Biochemist: The target is the PqqA binding protein from Piscirickettsiaceae: MSIQATSVPQLSPTYRLQWEEAQNMFVLLYPEGLIELNQSSAEILQVCDGKNNVTDIVSALEKKFDTTGLENDINNFLNTALGNGWITQSA

The starting binder is a nanobody of 122 residues: EVQLVESGGRLVRTGGSLRLSCAASGFTSSNYPAGWFRQAPGKEREVVAAILDSGGRTWHADSVKGRFTISRDNAKNTVYLQMNSLKPEDTAVYYCAAADGRDGGIVPFTYWGQGTQVTVSS

In silico complex, binder last:
């Protein structure tokens, strides 16, 4: 099932984000491994809290970075994250 | 055939130190990602530390930073976990793990050892 504007994504319960100061990046930790994240992926996952829908997430990140046109990139990432099991969604 | 054998787990006092070893065989080079995981009774397995290539790029969980250090000896195909300032909450079975390689940023650990018990007494 793909991400839609009304979807409410949430980091999967066994996954955690951690900042790595030595490498200046976030990593996503899970029971069988880890994933090195670029900054944009980490910023998106930090707002996948089970409270914001995709429209809210796009708005929040465009405001935070003082830019527009993030919707496709955010949707592409969220669909990848959903397919890999990094996030779950409701609604 | 890839095999990982952990050793060095034992009982230690709070504040003590311990070094775990993971002897690897069956890899064609030393350039494989490796890591240490742990699982305490009734808890989910968690990653403790990883070393992502032969050049020694490392990652450590926040709960162990400053206390644990992952390293490797490429000539011996051995991965180590130096554990200092041990606490009772570090009590767990520690597993060595390895991957054939990386897929972009993803490190899919598919090889696992049998585990070595570390117990930290108060």
């Amino acid at each position: 099932m793909s991400i839609q504007a009304t979807s409410v994504p949430q980091l999967s319960p066994t996954y955690r984000l951690q900042w790595e100061e030595a490498q200046n990046m976030f990593v996503l930790l899970y029971p069988e491994g880890l994933i090195e994240l670029n900054q944009s992926s980490a910023e998106i996952l930090q707002v996948c809290d089970g409270k914001n829908n995709v429209t809210d997430i796009v708005s929040a990140l465009e405001k935070k970075f003082d830019t527009t046109g993030l919707e496709n990139d955010i949707n592409n990432f969220l669909n990848t994250a959903l397919g890999n099991g990094w996030i779950t969604q409701s609604a | 055939e890839v095999q990982l054998v952990e050793s060095g787990g034992r009982l230690v006092r709070t504040g003590g130190s311990l070094r775990l070893s993971c002897a690897a065989s069956g890899f064609t080079s030393s350039n494989y990602p490796a890591g240490w995981f742990r699982q305490a009774p009734g808890k989910e397995r968690e990653v403790v530390a990883a070393i992502l290539d032969s050049g020694g790029r490392t990652w450590h969980a926040d709960s162990v930073k400053g206390r644990f250090t992952i390293s490797r000896d490429n000539a011996k195909n051995t991965v180590y976990l130096q554990m200092n300032s041990l606490k009772p909450e570090d009590t767990a079975v520690y597993y060595c793990a390895a991957a054939d390689g990386r897929d972009g940023g993803i490190v899919p650990f598919t090889y696992w050892g049998q585990g070595t018990q570390v117990t930290v007494s108060s």

Where do they meet?

Structural biologist: The structures and binding outcomes are all computational estimates, and none has been measured. Numbering runs sequentially along each chain, without an antibody scheme.

The nanobody covers the target's strands around Q18, E20, L29 and L34 to E36, along with the loop carrying P31 and E32. Its CDR3 pairs backbone to backbone with target L34 and E36. From CDR2, W59 lies against target V27, L29 and L34, while framework F37 rests on the loop. Salt bridges link binder R57 and R102 to target E36, binder K65 to target E20, and binder R45 to target E32. Each variant is built on the current lead and compared with it, beginning with this design.

Biochemist: What happens with R57→T in CDR2 and G105→K in CDR3?

Structural biologist: Computed binding goes down. Binder R57 touches target Q23 and pairs with target E36, while binder G105 makes a backbone hydrogen bond to that same glutamate. Threonine cannot keep the salt bridge, and lysine may crowd the glycine's position. The variant has no reliable pose, so both explanations are inferences.

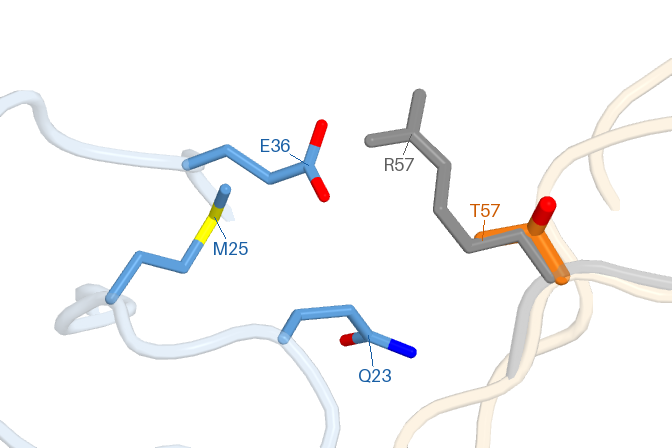
R57→T laid onto the lead's pose, with the old side chain gray, the new one orange, and target Q23, M25 and E36 blue. Only one of the repeated predictions is pictured each time, with dashes for its possible hydrogen bonds; the text follows the consensus of the predictions, so the two can differ.

Biochemist: What about I106→F with F109→N, both in CDR3?

Structural biologist: Predicted binding is weaker. In the lead, I106 nestles against target I35 and W86, and F109 covers target E32 and G33. Phenylalanine may be too bulky at the first spot, or asparagine too small and polar at the second. The new contacts are too uncertain to tell.

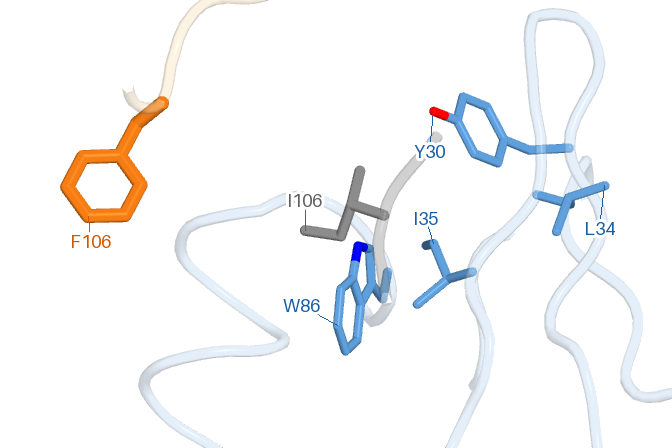
I106→F overlaid on the lead's pose, near target Y30, L34, I35 and W86.

Biochemist: And D53→S in CDR2, together with V107→G and F109→E?

Structural biologist: That lowers computed binding and leaves the binder's placement unsettled. Binder D53 has no persistent target contact, but V107 holds target L34 through both backbone and side chain. Glycine removes that side chain and probably loosens CDR3, while glutamate at binder 109 would bring a negative charge toward target E32.

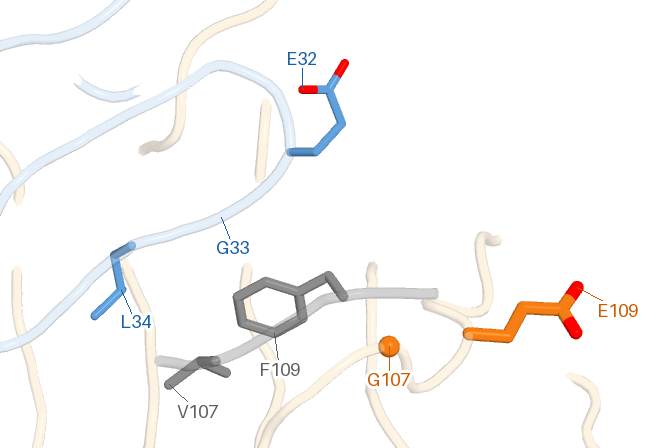
V107→G and F109→E placed on the lead's pose, with target E32, G33 and L34.

Biochemist: What does L52→E do by itself?

Structural biologist: It weakens predicted binding. This CDR2 leucine sits against target L34 and E36. No dependable pose emerges, but glutamate looks ill suited to both neighbours: it offers the leucine less hydrocarbon and could repel the acid.

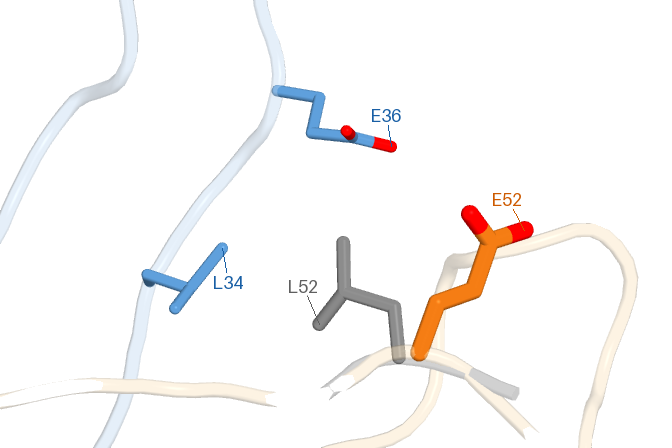
L52→E set into the lead's pose beside target L34 and E36.

Biochemist: How does R57→K fare with V107→P?

Structural biologist: Computed binding falls. Lysine keeps the positive charge, though it may not reach target E36 as arginine does. Proline has no backbone amide hydrogen, so it could disrupt the pairing of binder 107 with target L34. Without a trustworthy structure, either change could be responsible.

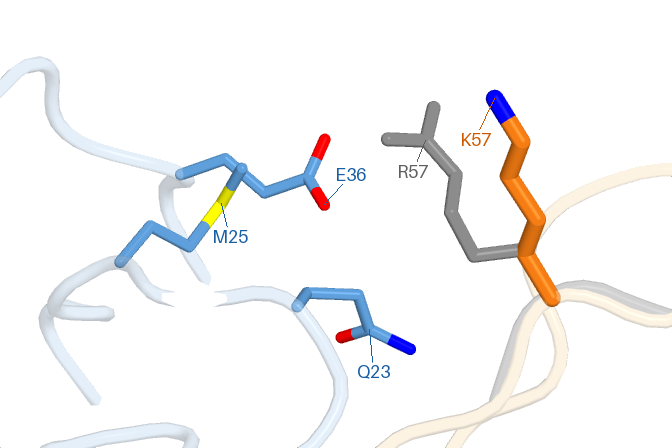
R57→K superimposed on the lead's pose, near target Q23, M25 and E36.

Biochemist: Suppose L52→Y, T58→L and F109→T come together.

Structural biologist: Predicted binding is weaker, and the new arrangement is unresolved. Tyrosine may crowd target L34 and E36, and threonine would cover less of target E32 and G33 than the phenyl ring does. Binder T58, in CDR2, bonds to target Q23 through its backbone, which leucine could in principle still do.

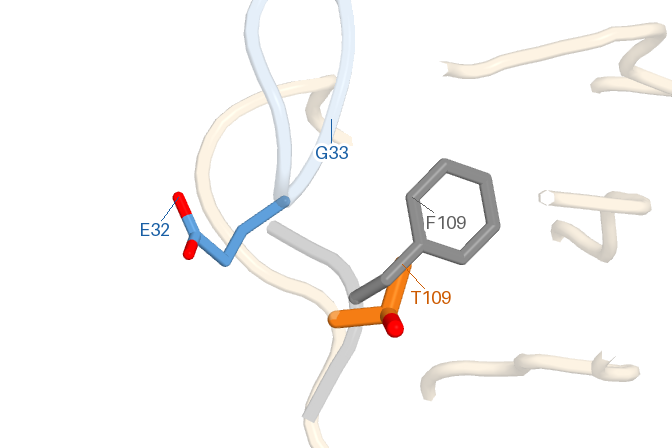
F109→T mapped onto the lead's pose, against target E32 and G33.

Biochemist: And F109→S alone?

Structural biologist: Computed binding goes down, and here the loss belongs to one position. Although the variant cannot be placed with confidence, the likely reason is that a small hydroxyl side chain cannot replace a broad ring lying over target E32 and G33. Glycine leaves its backbone exposed, which suits a flat aromatic partner.

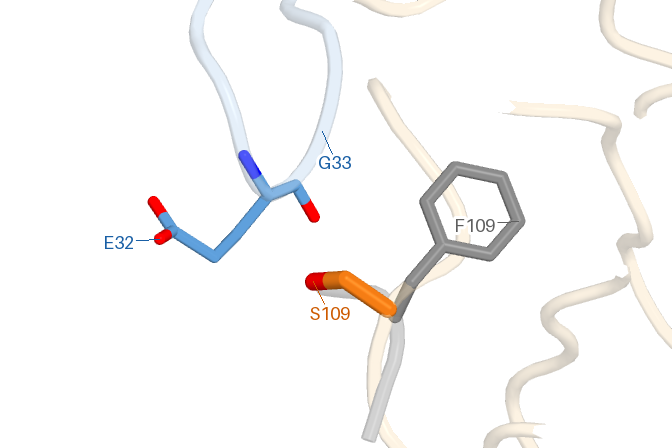
F109→S laid onto the lead's pose, with target E32 and G33.

Biochemist: What about A50→R and R57→Y, both in CDR2?

Structural biologist: The pair gives weaker predicted binding. Binder A50 only grazes target L34, and arginine would put a long, charged group by that hydrophobic residue. Tyrosine at binder 57 gives up the salt bridge to target E36. Where the new side chains settle is unclear.

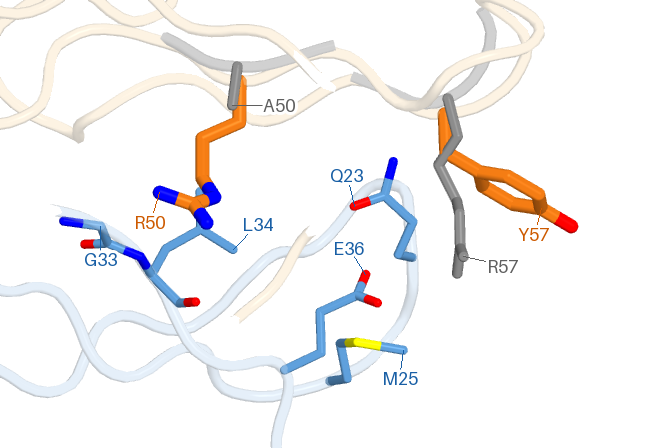
R57→Y and A50→R overlaid on the lead's pose, near target Q23, L34 and E36.

Biochemist: And two tyrosines, A50→Y and G105→Y?

Structural biologist: Computed binding drops. Both replace tiny binder residues close to the target strand, A50 by target L34 and G105 at the backbone of target E36. Large rings might keep the backbones from pairing, though the predicted pose is too doubtful to establish that.

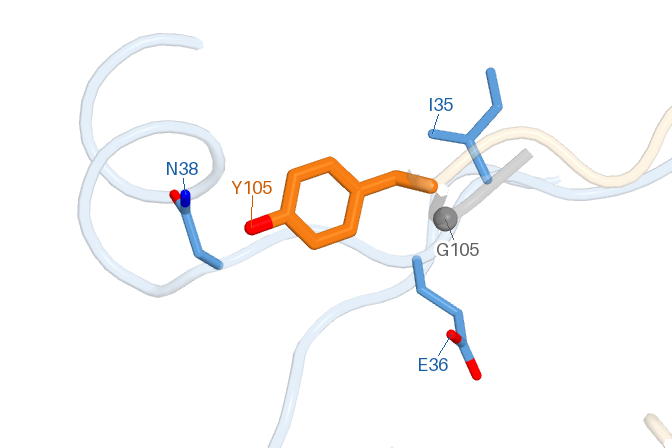
G105→Y with target I35, E36 and N38.

Biochemist: What if R57→Y is paired with F109→H?

Structural biologist: Predicted binding weakens, with no convincing pose. Tyrosine removes a positive partner for target E36. Histidine keeps a ring for target E32 and G33, but a smaller and more polar one. Their separate costs are unknown.

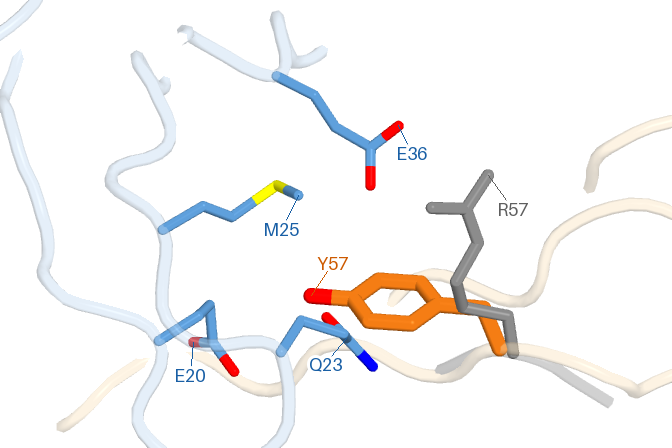
R57→Y placed on the lead's pose among target E20, Q23, M25 and E36.

Biochemist: How about N31→D and P33→L in the binder's CDR1, with L52→I?

Structural biologist: Computed binding goes down, so the starting design is still the current lead. Neither CDR1 residue steadily touches the target there, and isoleucine preserves the hydrophobic character next to target L34. The variant has no reliable placement, and the old contacts do not explain the loss.

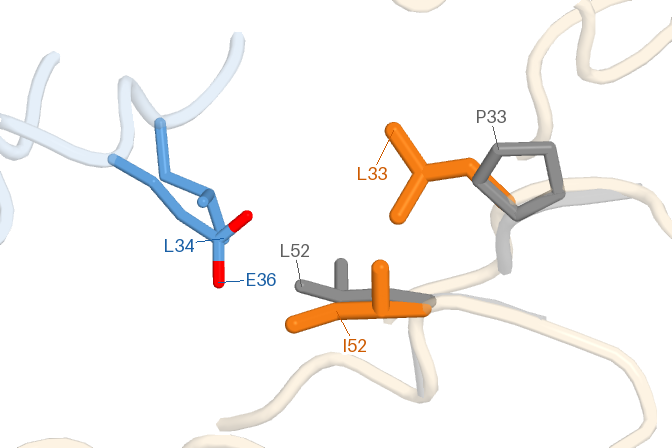
L52→I and P33→L superimposed on the lead's pose, with target L34 and E36.

Biochemist: What comes of D100→E and V107→I in CDR3?

Structural biologist: Computed binding goes up, and this becomes the current lead. Binder I107 keeps valine's backbone hydrogen bond and side-chain contact with target L34, while neither acid at binder 100 makes a lasting target contact. The backbone bond from binder T58 to target Q23 disappears. Isoleucine's extra carbon may fit more snugly against the target leucine, but the two changes cannot be credited separately.

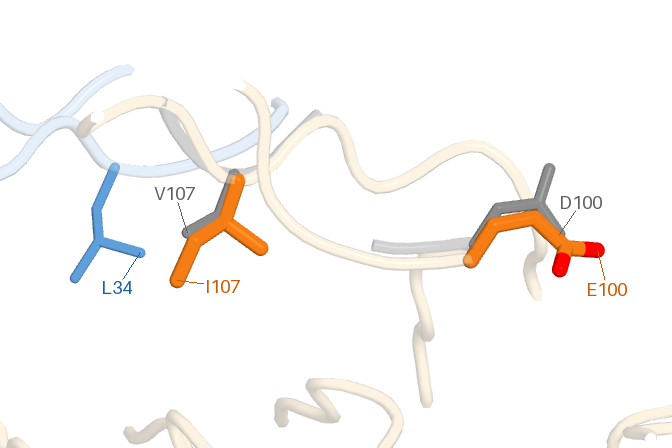
V107→I and D100→E, with target L34.

Biochemist: On that lead, what do R57→K, R102→K and F109→T do?

Structural biologist: They weaken predicted binding and are dropped. Both arginines pair with target E36, and lysine lacks their broad, hydrogen-bonding guanidinium group. Threonine also removes the ring over target G33. With the pose uncertain and that ring gone, this does not prove lysine inadequate.

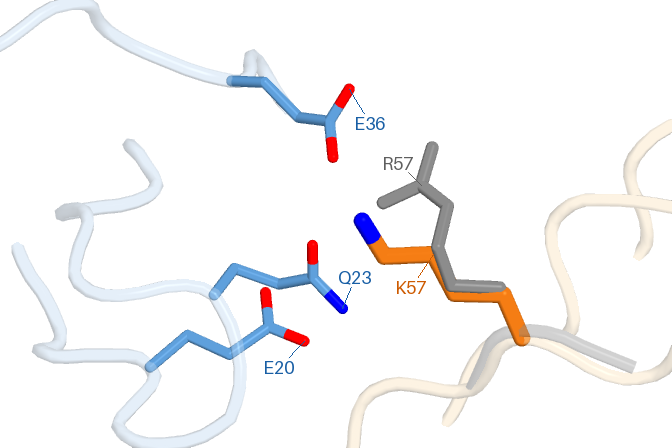
R57→K set into the lead's pose, near target E20, Q23 and E36.

Biochemist: And P108→K, alone in CDR3?

Structural biologist: Predicted binding is stronger, and the change is kept. Proline has no steady target contact, whereas lysine lies against target E32. Its neighbours gain too: the backbone of binder I107 hydrogen-bonds to target Y30, and binder F109 pairs with the backbone of target E32 and touches target L34. Meanwhile, target E32 loses its salt bridge with binder R45 and its contact with binder W112.

A positive charge suits this acidic patch, but the lysine shows no salt bridge. Removing proline may matter more, by freeing the loop to align with the target backbone.

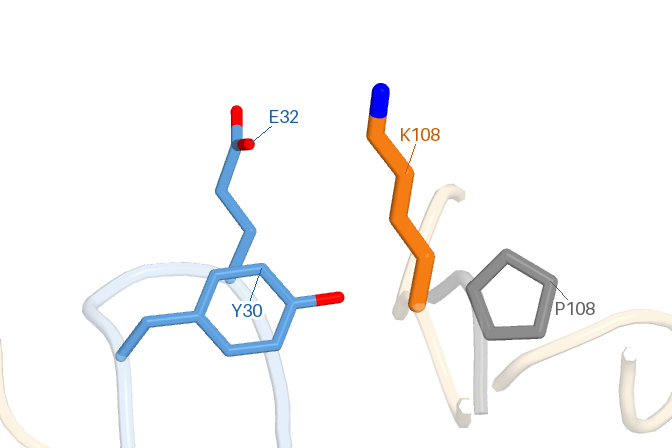
P108→K beside target Y30 and E32.

Biochemist: What about T28→P and P33→L in CDR1, with L52→I?

Structural biologist: Computed binding rises sharply, and all three changes enter the current lead. Binder 28 and 33 have no stable target contact before or after, and I52 rests on target L34 as leucine does. Elsewhere, binder W59 gains a hydrogen bond to target E20, and binder W112 returns to target E32. Packing is lost between binder W59 and target V27, binder K108 and target E32, and binder F109 and target L34.

Those exchanges hardly explain so large a gain, though a shift in loop shape might. P33→L and L52→I also appear in the unsuccessful variant with N31→D, so their effect may depend on the accompanying CDR1 change or the altered CDR3.

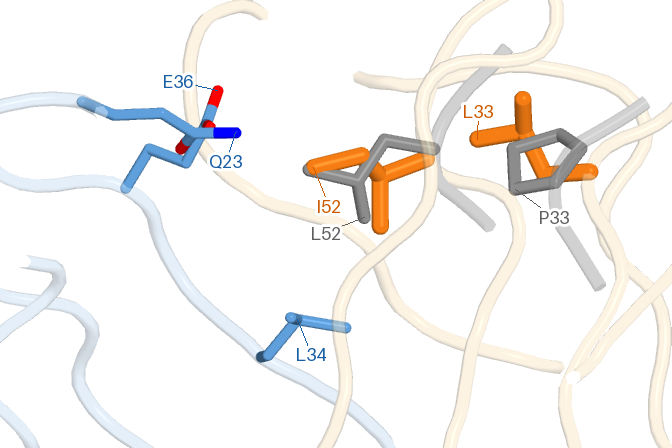
L52→I and P33→L, with target Q23, L34 and E36.

Biochemist: How do I52→P and K108→E fare?

Structural biologist: Predicted binding is much weaker, so the lead stands. Proline at binder 52 loses the contact with target L34. Glutamate at binder 108 only brushes target Y30 and E32, as the lysine now does, but its negative charge may be unwelcome there. Binder R45 regains its salt bridge to target E32, and binder T58 its backbone bond to target Q23, without making up the loss.

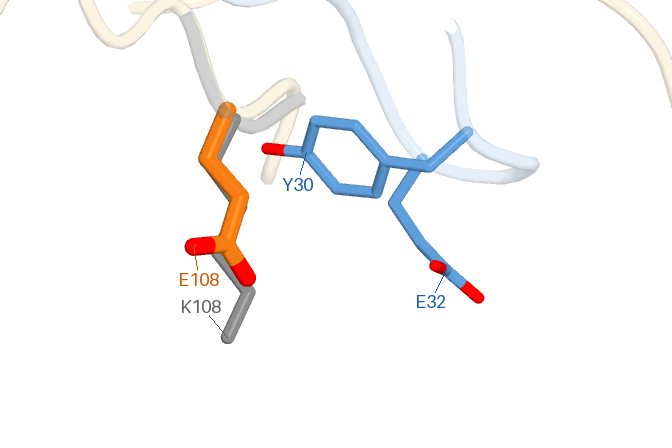
K108→E near target Y30 and E32.

Biochemist: And I52→F, R102→E and I107→V?

Structural biologist: Computed binding goes down steeply. Binder 102 trades a salt bridge with target E36 for a like charge close to it. Binder F52 still touches target L34, and V107 keeps the same kinds of contact as isoleucine. Binder D62 also ends up near the similarly charged target E20, and binder W112 leaves target E32. The charge reversal is the most plausible cause, though it is not isolated.

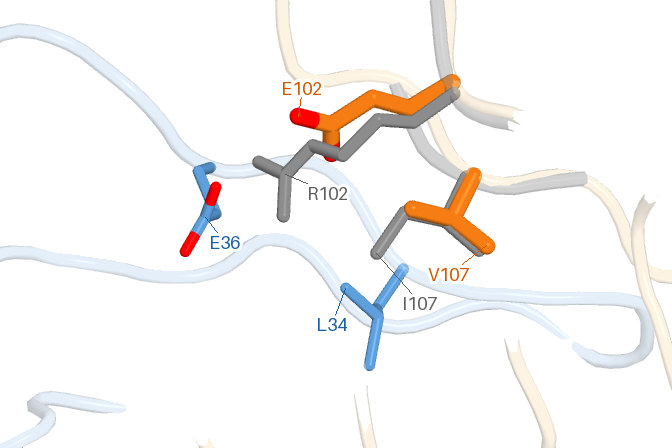
I107→V and R102→E, with target L34 and E36.

Biochemist: Which design comes out best overall?

Structural biologist: The one carrying T28→P, P33→L, L52→I, D100→E, V107→I and P108→K, with far stronger predicted binding than the start. Its sequence is: EVQLVESGGRLVRTGGSLRLSCAASGFPSSNYLAGWFRQAPGKEREVVAAIIDSGGRTWHADSVKGRFTISRDNAKNTVYLQMNSLKPEDTAVYYCAAAEGRDGGIIKFTYWGQGTQVTVSS

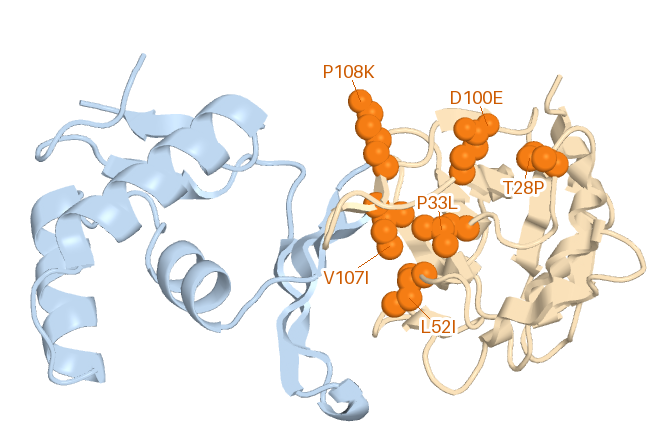
The final complex, with the target pale blue, the binder pale orange and the side chains that differ from the start as orange spheres.

Biochemist: So what does this target want from a binder?

Structural biologist: The predictions favor a CDR3 that follows the target backbone, with binder G105, I107 and F109 hydrogen-bonding to target E36, L34 and E32 respectively. They favor phenylalanine at binder 109 over target G33, and lysine over proline at binder 108. Branched hydrophobic side chains suit binder 52 and 107, against target L34, and binder 106, against target I35 and W86.

Around that core, the best design keeps binder R57 and R102 on target E36, and binder W59 and K65 on target E20. Its framework contributes as well, with F37 and R45 at target P31, and H60 and D62 at target Q18, although no variant tests these or W59 and K65. The CDR1 changes are best kept together with I52, since their individual roles are unknown.

The predictions argue against acidic residues near target E32 or E36, small polar replacements for binder F109, bulky residues at binder 50 or 105, and proline at binder 52 or 107. Only L52→E, F109→S and P108→K are assessed alone, so those are the firmest lessons about computed binding.